The starting design is an 88-residue minibinder set against the tellurite resistance protein TerB from Cyanobacteriota. Nothing was tested at the bench: the structures and all effects on binding are computed predictions.

Target sequence: MSIQEQVTSKELFTSEEWQSLQYSPLWVFSAVAGADGEIDEQETHALVKEVEEAPLYKIPLVRDVFASVSIDFNNIMKQYGADSRDVSEGLGDVADILAKKVSTEESKSFKGALIFLGVNIANASGGFLGFGDHMSDEEKAAIGLIAAVLRADLSDFT

Starting binder: HPMTREEEIEDALDNHDEAYARPEKRLKSSIKRLEDEVEAADDDGDDDRENFLENYLILTKAGLKFNRSTKPVVKAALEAALAEVRAS

This is the structural model for those sequences.
């Protein structure tokens, strides 16, 4: 039996740090869905669905963050719209928080959840005009930039 | 004869402005359209539709900001890569 640091509770974060984690799926969405210059209702619904399906995640931090966004979605959206940070600054702050307060394993999992969210949003954008499993070059580039800002190793997810 | 790495970087730099201008134009057009749709939903008293469109508008504006902020960063990275290849 090993001692596991598998649960990172909300109380470990300041209010500002928790807020940054809550905005992370929104920053990912804004970057990926905006990459080719078109954001549509299908992509917006995909975001809502991923946030609402938070109980399906095995990782407690991912589950807890996404559930907190889902419970208070309209208020979080208004706060997000008023936040001055751009996507790169915000996701950089998320990477710093994860490095400072979250185990390496749970940090990789949180970053992986954000990257899979980006992939799911990109696939939703292709549904009417093409194949739902096919990303544009612009969307692939956006996901690469997100991974770089998060300091995620993309080889962990391929 | 396939392109060299130097030629690929030069081609990306040649196309850089267009690669960012097209999404920027589309995002600005979408923002204008969404602003009009938010106003129409408000005039109709459709609070649920208005709220959805306002959230959609927030996300679209963040996307435009990201497109604008990354354009010079990607260009600088391409220029640095070109200088490195030419020096090797």
């Amino acid at each position: 039996m090993s001692i596991q640091e598998q649960v990172t509770s909300k109380e470990l974060f300041t209010s500002e740090e928790w807020q940054s984690l809550q905005y992370s799926p929104l920053w990912v969405f804004s970057a990926v869905a905006g990459a080719d210059g078109e954001i549509d209702e299908q992509e917006t619904h995909a975001l809502v669905k991923e946030v609402e399906e938070a109980p399906l995640y095995k990782i407690p931090l991912v589950r807890d963050v996404f559930a907190s966004v889902s419970i208070d979605f309209n208020n979080i959206m208004k706060q997000y719209g008023a936040d001055s940070r751009d996507v790169s600054e915000g996701l950089g702050d998320v990477a710093d928080i994860l490095a400072k307060k979250v185990s390496t394993e749970e940090s990789k999992s949180f970053k992986g959840a954000l990257i899979f969210l980006g992939v799911n949003i990109a696939n939703a954008s292709g549904g009417f005009l093409g194949f739902g499993d096919h990303m544009s070059d612009e969307e692939k580039a956006a996901i690469g930039l997100i991974a770089a800002v998060l300091r995620a190793d993309l080889s962990d997810f391929t | 004869h396939p392109m060299t790495r130097e030629e690929e970087i030069e081609d990306a730099l040649d196309n850089h402005d267009e690669a960012y201008a097209r999404p920027e134009k589309r995002l600005k057009s979408s923002i204008k359209r969404l602003e009009d749709e938010v106003e129409a939903a408000d005039d109709d008293g459709d609070d649920d539709r208005e709220n959805f469109l306002e959230n959609y508008l927030i996300l679209t504006k963040a996307g435009l900001k990201f497109n604008r902020s990354t354009k010079p960063v990607v260009k600088a990275a391409l220029e640095a890569a070109l200088a490195e290849v030419r020096a090797s």

The binder's second helix supplies most of the interface. Its Ile58, Leu59 and Phe66 cover a largely hydrophobic surface that includes target Phe29, Met77, Tyr80 and Val87, with polar contacts on either side. The first helix rests against a target loop at Asp36 and Gly37. Each variant is built on the best design so far, called the parent, and compared with it.

## Arg49→Asn + Ala62→Ile

On the second helix, Arg49 forms a salt bridge with target Glu41, and Ala62 lies against target Tyr80. The substitutions are predicted to be harmless but no improvement, so the parent stays. Asn49 has no lasting contact, while Ile62 adds target Ser30, which also hydrogen-bonds to the backbone of binder Leu59. These additions may offset the missing salt bridge.

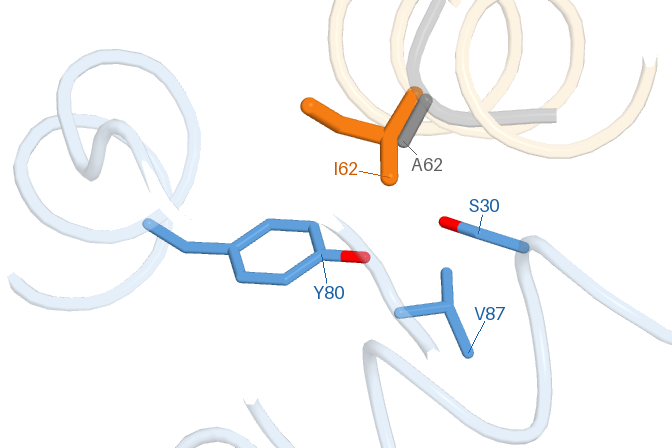
Ala62→Ile near target Ser30, Tyr80 and Val87, with the old side chain gray, the new one orange and target residues blue. Each close-up shows one of several predicted models, with close polar atoms joined by dashes; only those that persist from model to model count as bonds in the text.

## Leu27→Tyr + Phe66→Ala

Leu27, on the first helix, touches target Gly37, while Phe66 covers target Ala31 and Val87. The modelled interaction hardly changes, and neither substitution is kept. Tyr27 adds a hydrogen bond to the backbone of target Gly34, but Ala66 reaches only Val87, and binder Thr60 and Lys65 also lose contacts. A gain on one helix could be masking a loss on the other.

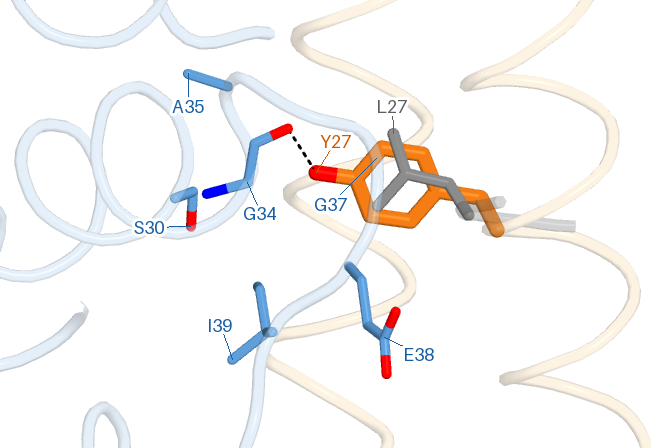
Leu27→Tyr beside target Gly34, Ala35 and Gly37.

## Pro23→Val + Leu59→Phe

Pro23 sits on the first helix against target Asp36, and the central Leu59 nestles among target Phe29, Leu47 and Met77. The result is a predicted gain, and this variant becomes the parent.

Val23 still touches Asp36. Phe59 keeps leucine's partners and adds target Leu26 and Tyr80, and binder Val74 meets target Leu145, although binder Arg49, Phe52 and Asn55 lose contacts. The ring probably fills the hydrophobic pocket more completely, but removing a helical proline may also contribute.

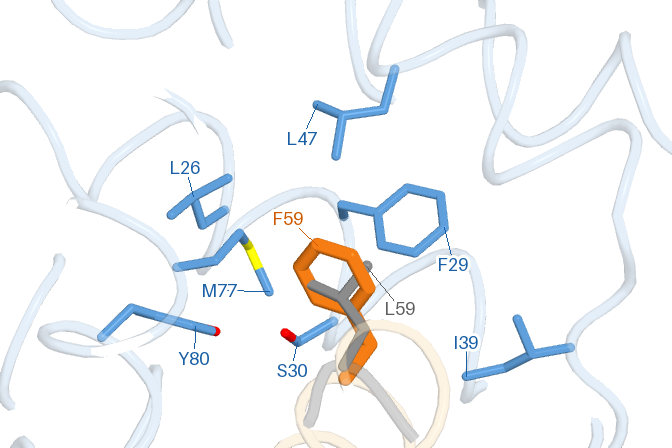
Leu59→Phe among target Leu26, Phe29, Leu47, Met77 and Tyr80.

## Asn51→Gln + Gly63→Ala

Along the second helix, Asn51 hydrogen-bonds to target Asn74, and Gly63 only grazes target Ser30. The modelled interaction gets stronger, so both substitutions carry forward.

Gln51 rests against Asn74 without the hydrogen bond, while binder Asn55 regains its own bond to that residue. Ala63 just brushes target Ser30 and Gly34. Alanine favors a helix more than glycine does and may steady this one, though the two effects cannot be separated.

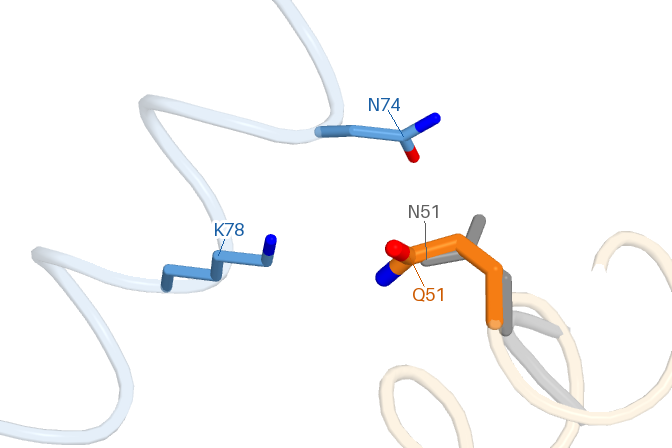
Asn51→Gln with target Asn74 and Lys78.

## Lys65→Arg

Binder Lys65 hydrogen-bonds to the backbone of target Ser84 and leans on Asp86 in the same loop. Arginine brings no predicted gain or loss and is not adopted. It merely skims target Asp83, Arg85 and Asp86, which suggests that lysine's particular hydrogen bond is dispensable.

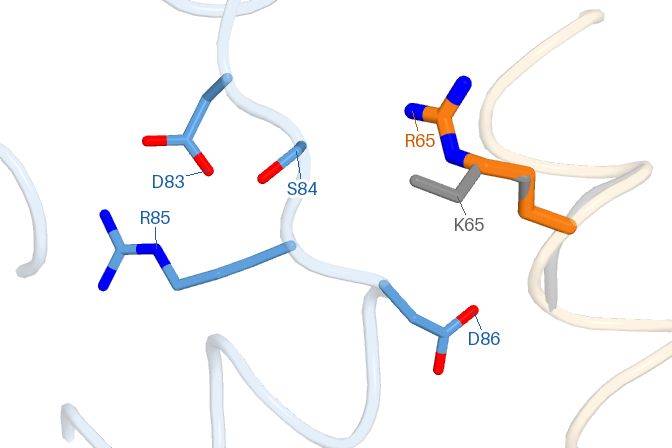
Lys65→Arg alongside target Asp83, Ser84, Arg85 and Asp86.

## Tyr56→Ile

On the second helix, Tyr56 lies against target Ile39 and Asp40 and hydrogen-bonds to their backbone. This lone substitution is predicted to be helpful and enters the parent.

Ile56 fits against target Ile39, Glu41 and Thr44. The first helix also engages: the backbone of Leu27 and binder Ser30 both hydrogen-bond to the backbone of target Gly37, and Arg33 forms a salt bridge with target Glu38. Removing the bulky ring plausibly lets the target loop settle against that helix.

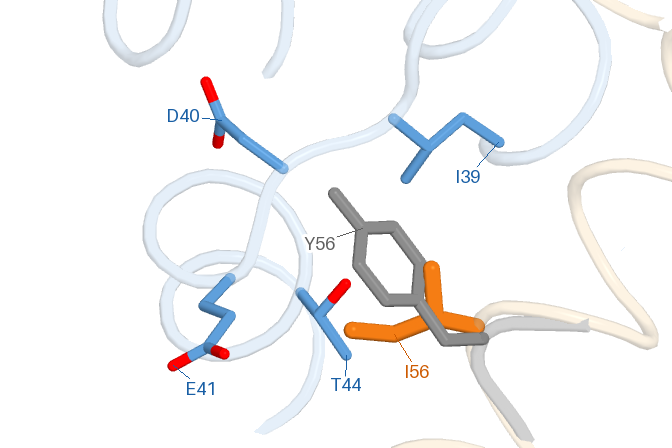
Tyr56→Ile with target Ile39, Asp40, Glu41 and Thr44.

## Leu53→Val + Phe66→Asp

Leu53 scarcely reaches target Glu41, whereas Phe66, farther along the second helix, now contacts target Ala31, Val87 and Leu145. The predicted loss is large, and the variant is dropped. No reliable placement emerges, so there are no new contacts to read. Burying aspartate's charge against a hydrophobic patch is the likeliest cause, though valine may also weaken the helix.

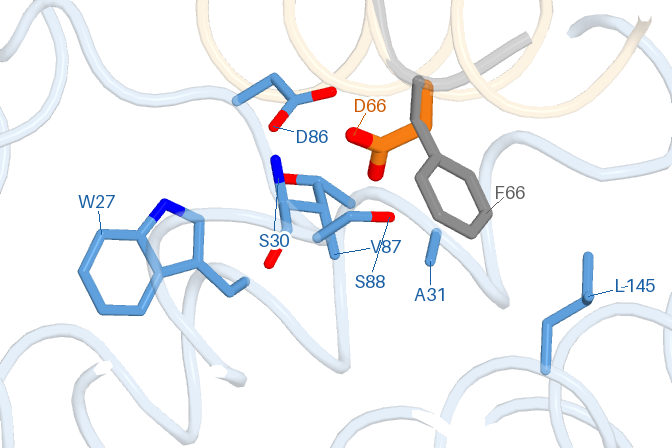
Phe66→Asp, with the variant overlaid on the parent's pose, near target Ala31, Val87 and Leu145.

## Gln51→Asn + Phe59→His

Gln51 touches target Asn74, and Phe59 occupies the central pocket. Predicted binding is about level, leaving the parent in place.

Asn51 hydrogen-bonds to Asn74 as binder Asn55 lets go, and binder Arg49 and Phe52 lose contacts they had recovered in the parent. His59 retains target Leu26, Phe29 and Met77, trading Leu47 and Tyr80 for a hydrogen bond to target Ser30. A polar ring seems acceptable here when it finds a partner.

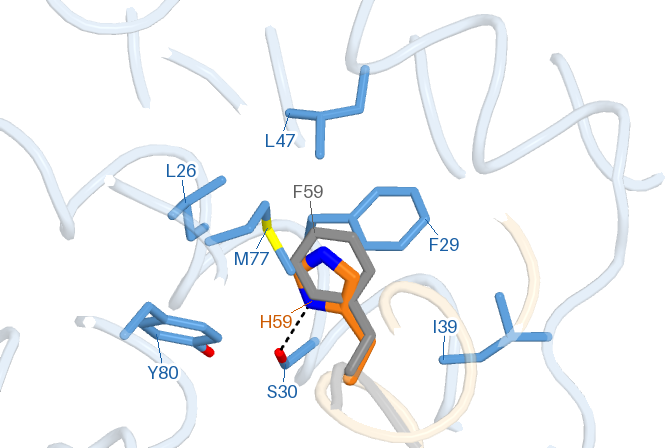
Phe59→His among target Leu26, Phe29, Ser30 and Met77.

## Arg26→Ser + Lys65→Pro

Both original residues hydrogen-bond to target loop backbone, Arg26 from the first helix to Asp36 and Lys65 from the second to Ser84. The modelled interaction gets much weaker, and the parent stands.

The binder shifts, leaving Ser26 grazing target Asn123 and Pro65 without a stable partner. Binder Ser30, Ala63 and Ser69 lose contacts too. Proline lacks the backbone hydrogen that a helix uses for bonding, so distortion of the second helix is a likely explanation.

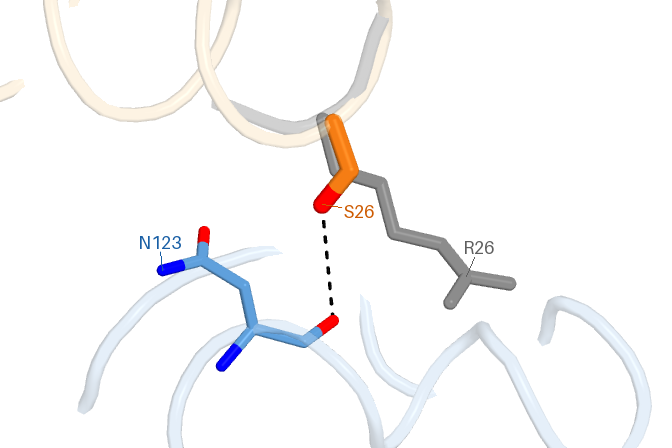
Arg26→Ser near target Asn123, with the parent binder overlaid on the variant's pose.

## Phe59→Ser + Phe66→Leu

Phe59 fills the central pocket, and Phe66 covers the patch around target Val87. Replacing both rings is predicted to be harmful, so they stay.

Ser59 touches only target Phe29 and Ser30. Leu66 keeps phenylalanine's partners, although binder Thr70 and Val74 come away from target Leu145. An underfilled pocket is the probable cost, perhaps compounded by the looser packing near Leu145.

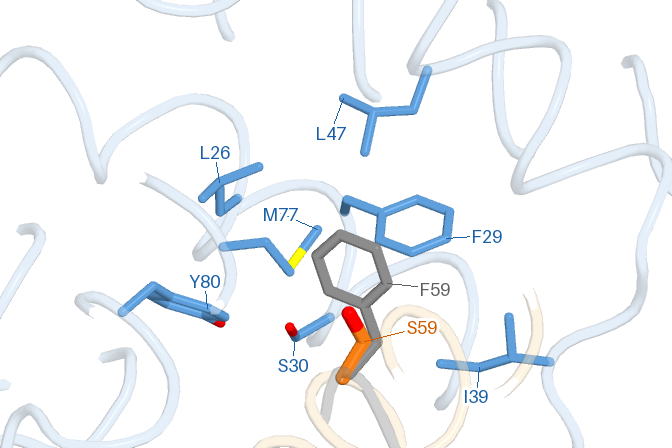
Phe59→Ser with target Phe29, Ser30, Leu47, Met77 and Tyr80.

## Val23→Thr + Ile58→Phe

Val23 lightly brushes the target from Gly34 to Gly37, while Ile58 sits against target Met77, Tyr80 and Gly81. This pair gives a predicted loss and is set aside. Thr23 remains just as peripheral, but Phe58 no longer touches Tyr80. A flat ring may fit this spot less well than branched isoleucine.

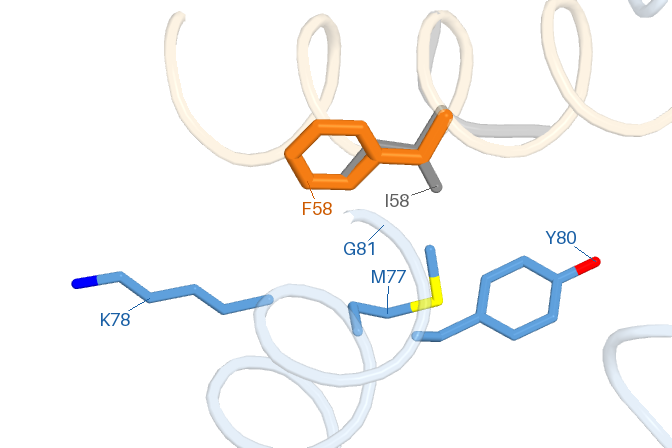
Ile58→Phe beside target Met77, Lys78, Tyr80 and Gly81.

## Ser30→Val + Lys65→Gly

Binder Ser30 and Lys65 hydrogen-bond to the target backbone at Gly37 and Ser84, respectively. A large predicted loss follows, and neither substitution survives. The binder cannot be placed with confidence, so any explanation is tentative. Valine removes the hydroxyl that meets the loop, glycine may loosen the second helix, and either or both could be responsible.

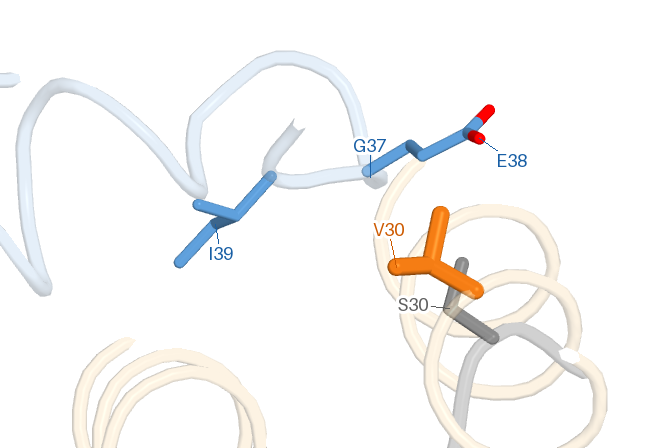
Ser30→Val, with the variant overlaid on the parent's pose, beside target Gly37, Glu38 and Ile39.

## Leu27→Asp + Asn55→Gln

Leu27 rests on target Gly37 and shares a backbone hydrogen bond with it, while Asn55 bonds to target Asn74 and touches Met77. The modelled interaction weakens, so the parent is retained.

Gln55 preserves those contacts and adds target Phe73, but Asp27 disengages. Binder Ser30 switches from target Gly37 to Glu38, and binder Ile56 and Ala63 lose some packing. Aspartate is the likelier culprit, since it brings negative charge toward an already acidic loop.

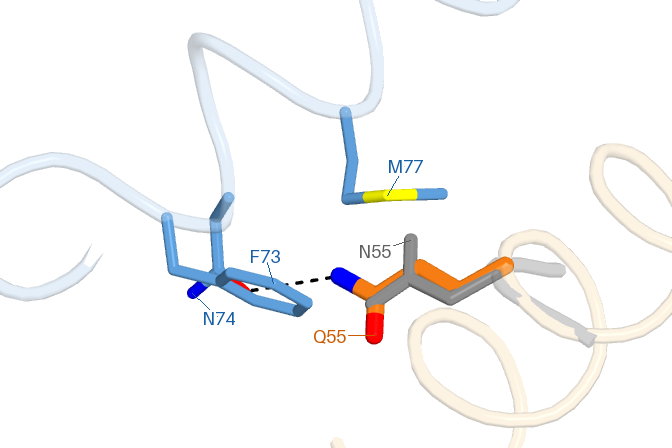
Asn55→Gln with target Phe73, Asn74 and Met77.

## Arg26→Ser + Gln51→Leu

Arg26 bonds to the backbone of target Asp36, and Gln51 lies against target Asn74. The substitutions are predicted to be harmless, with no advantage to carry forward. Ser26 bonds to the backbone of target Gly37 instead, and Leu51 still touches Asn74. This tolerance for serine points to proline as the problem in Arg26→Ser + Lys65→Pro.

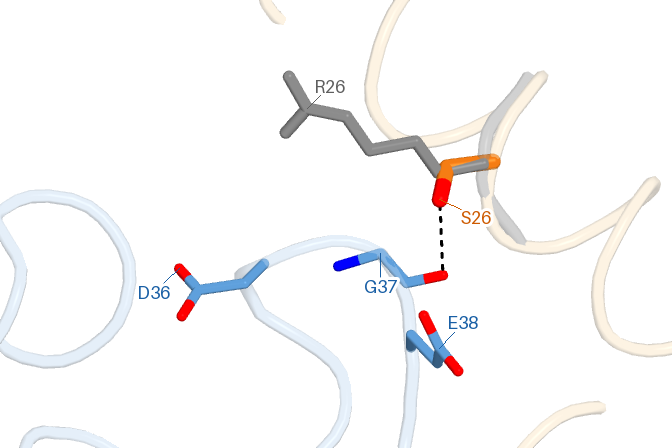
Arg26→Ser beside target Asp36, Gly37 and Glu38.

## Arg26→Leu + Ser69→Asn

Arg26 contacts target Asp36 and Gly37, and Ser69, on the second helix, hydrogen-bonds to target Asp86. The modelled interaction holds steady, and the parent is unchanged. Binder Leu26 touches Gly37 without bonding to Asp36, while Asn69 keeps the bond to Asp86 and adds packing against it. Arginine's hydrogen bond therefore appears optional.

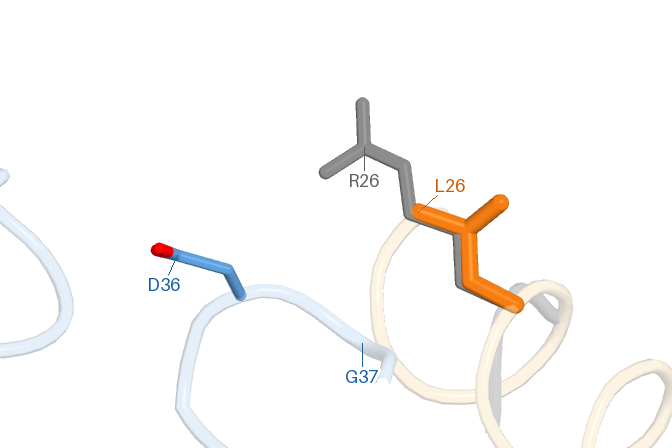
Arg26→Leu next to target Asp36 and Gly37.

## The best design and what TerB wants

The best design combines Pro23→Val + Asn51→Gln + Tyr56→Ile + Leu59→Phe + Gly63→Ala. It shows a large predicted gain over the start, with a confidently modelled interface.

Final binder: HPMTREEEIEDALDNHDEAYARVEKRLKSSIKRLEDEVEAADDDGDDDREQFLENILIFTKAALKFNRSTKPVVKAALEAALAEVRAS

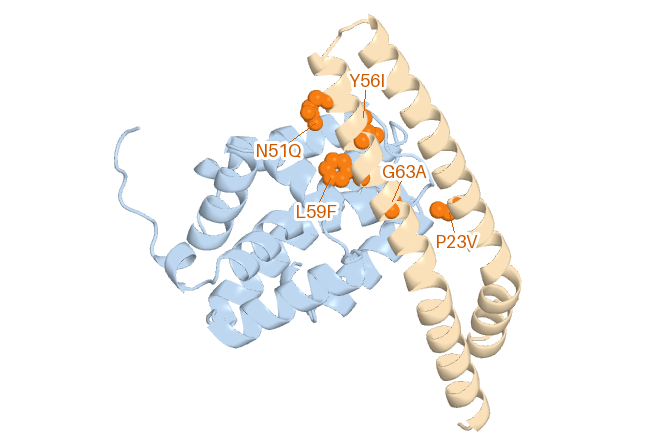
The final complex, with the target pale blue, the binder pale orange and side chains that differ from the start as orange spheres.

The predictions favor an unbroken second helix with a well-fitted hydrophobic face. Binder position 59 does best with a ring in the pocket lined by target Leu26, Phe29, Leu47, Met77 and Tyr80. Bigger is not always better: isoleucine suits both 56 and 58, and Tyr56→Ile is the only predicted gain traced to a single substitution. Alanine fits at 63, and 66 appears to need a nonpolar side chain facing target Val87.

Around that core, the predictions favor holding the target's Gly37 loop with binder Leu27 and Ser30, while Arg33 pairs with target Glu38. Polar side chains at binder 55 and 69 supply hydrogen bonds to target Asn74 and Asp86. Binder positions 26 and 51 are permissive, and 65 accepts lysine or arginine.

The warnings are inferences from paired substitutions. On that evidence, the predictions favor a binder that avoids aspartate at 27 or 66, proline or glycine at 65, valine at 30, phenylalanine at 58 and a side chain as small as serine at 59.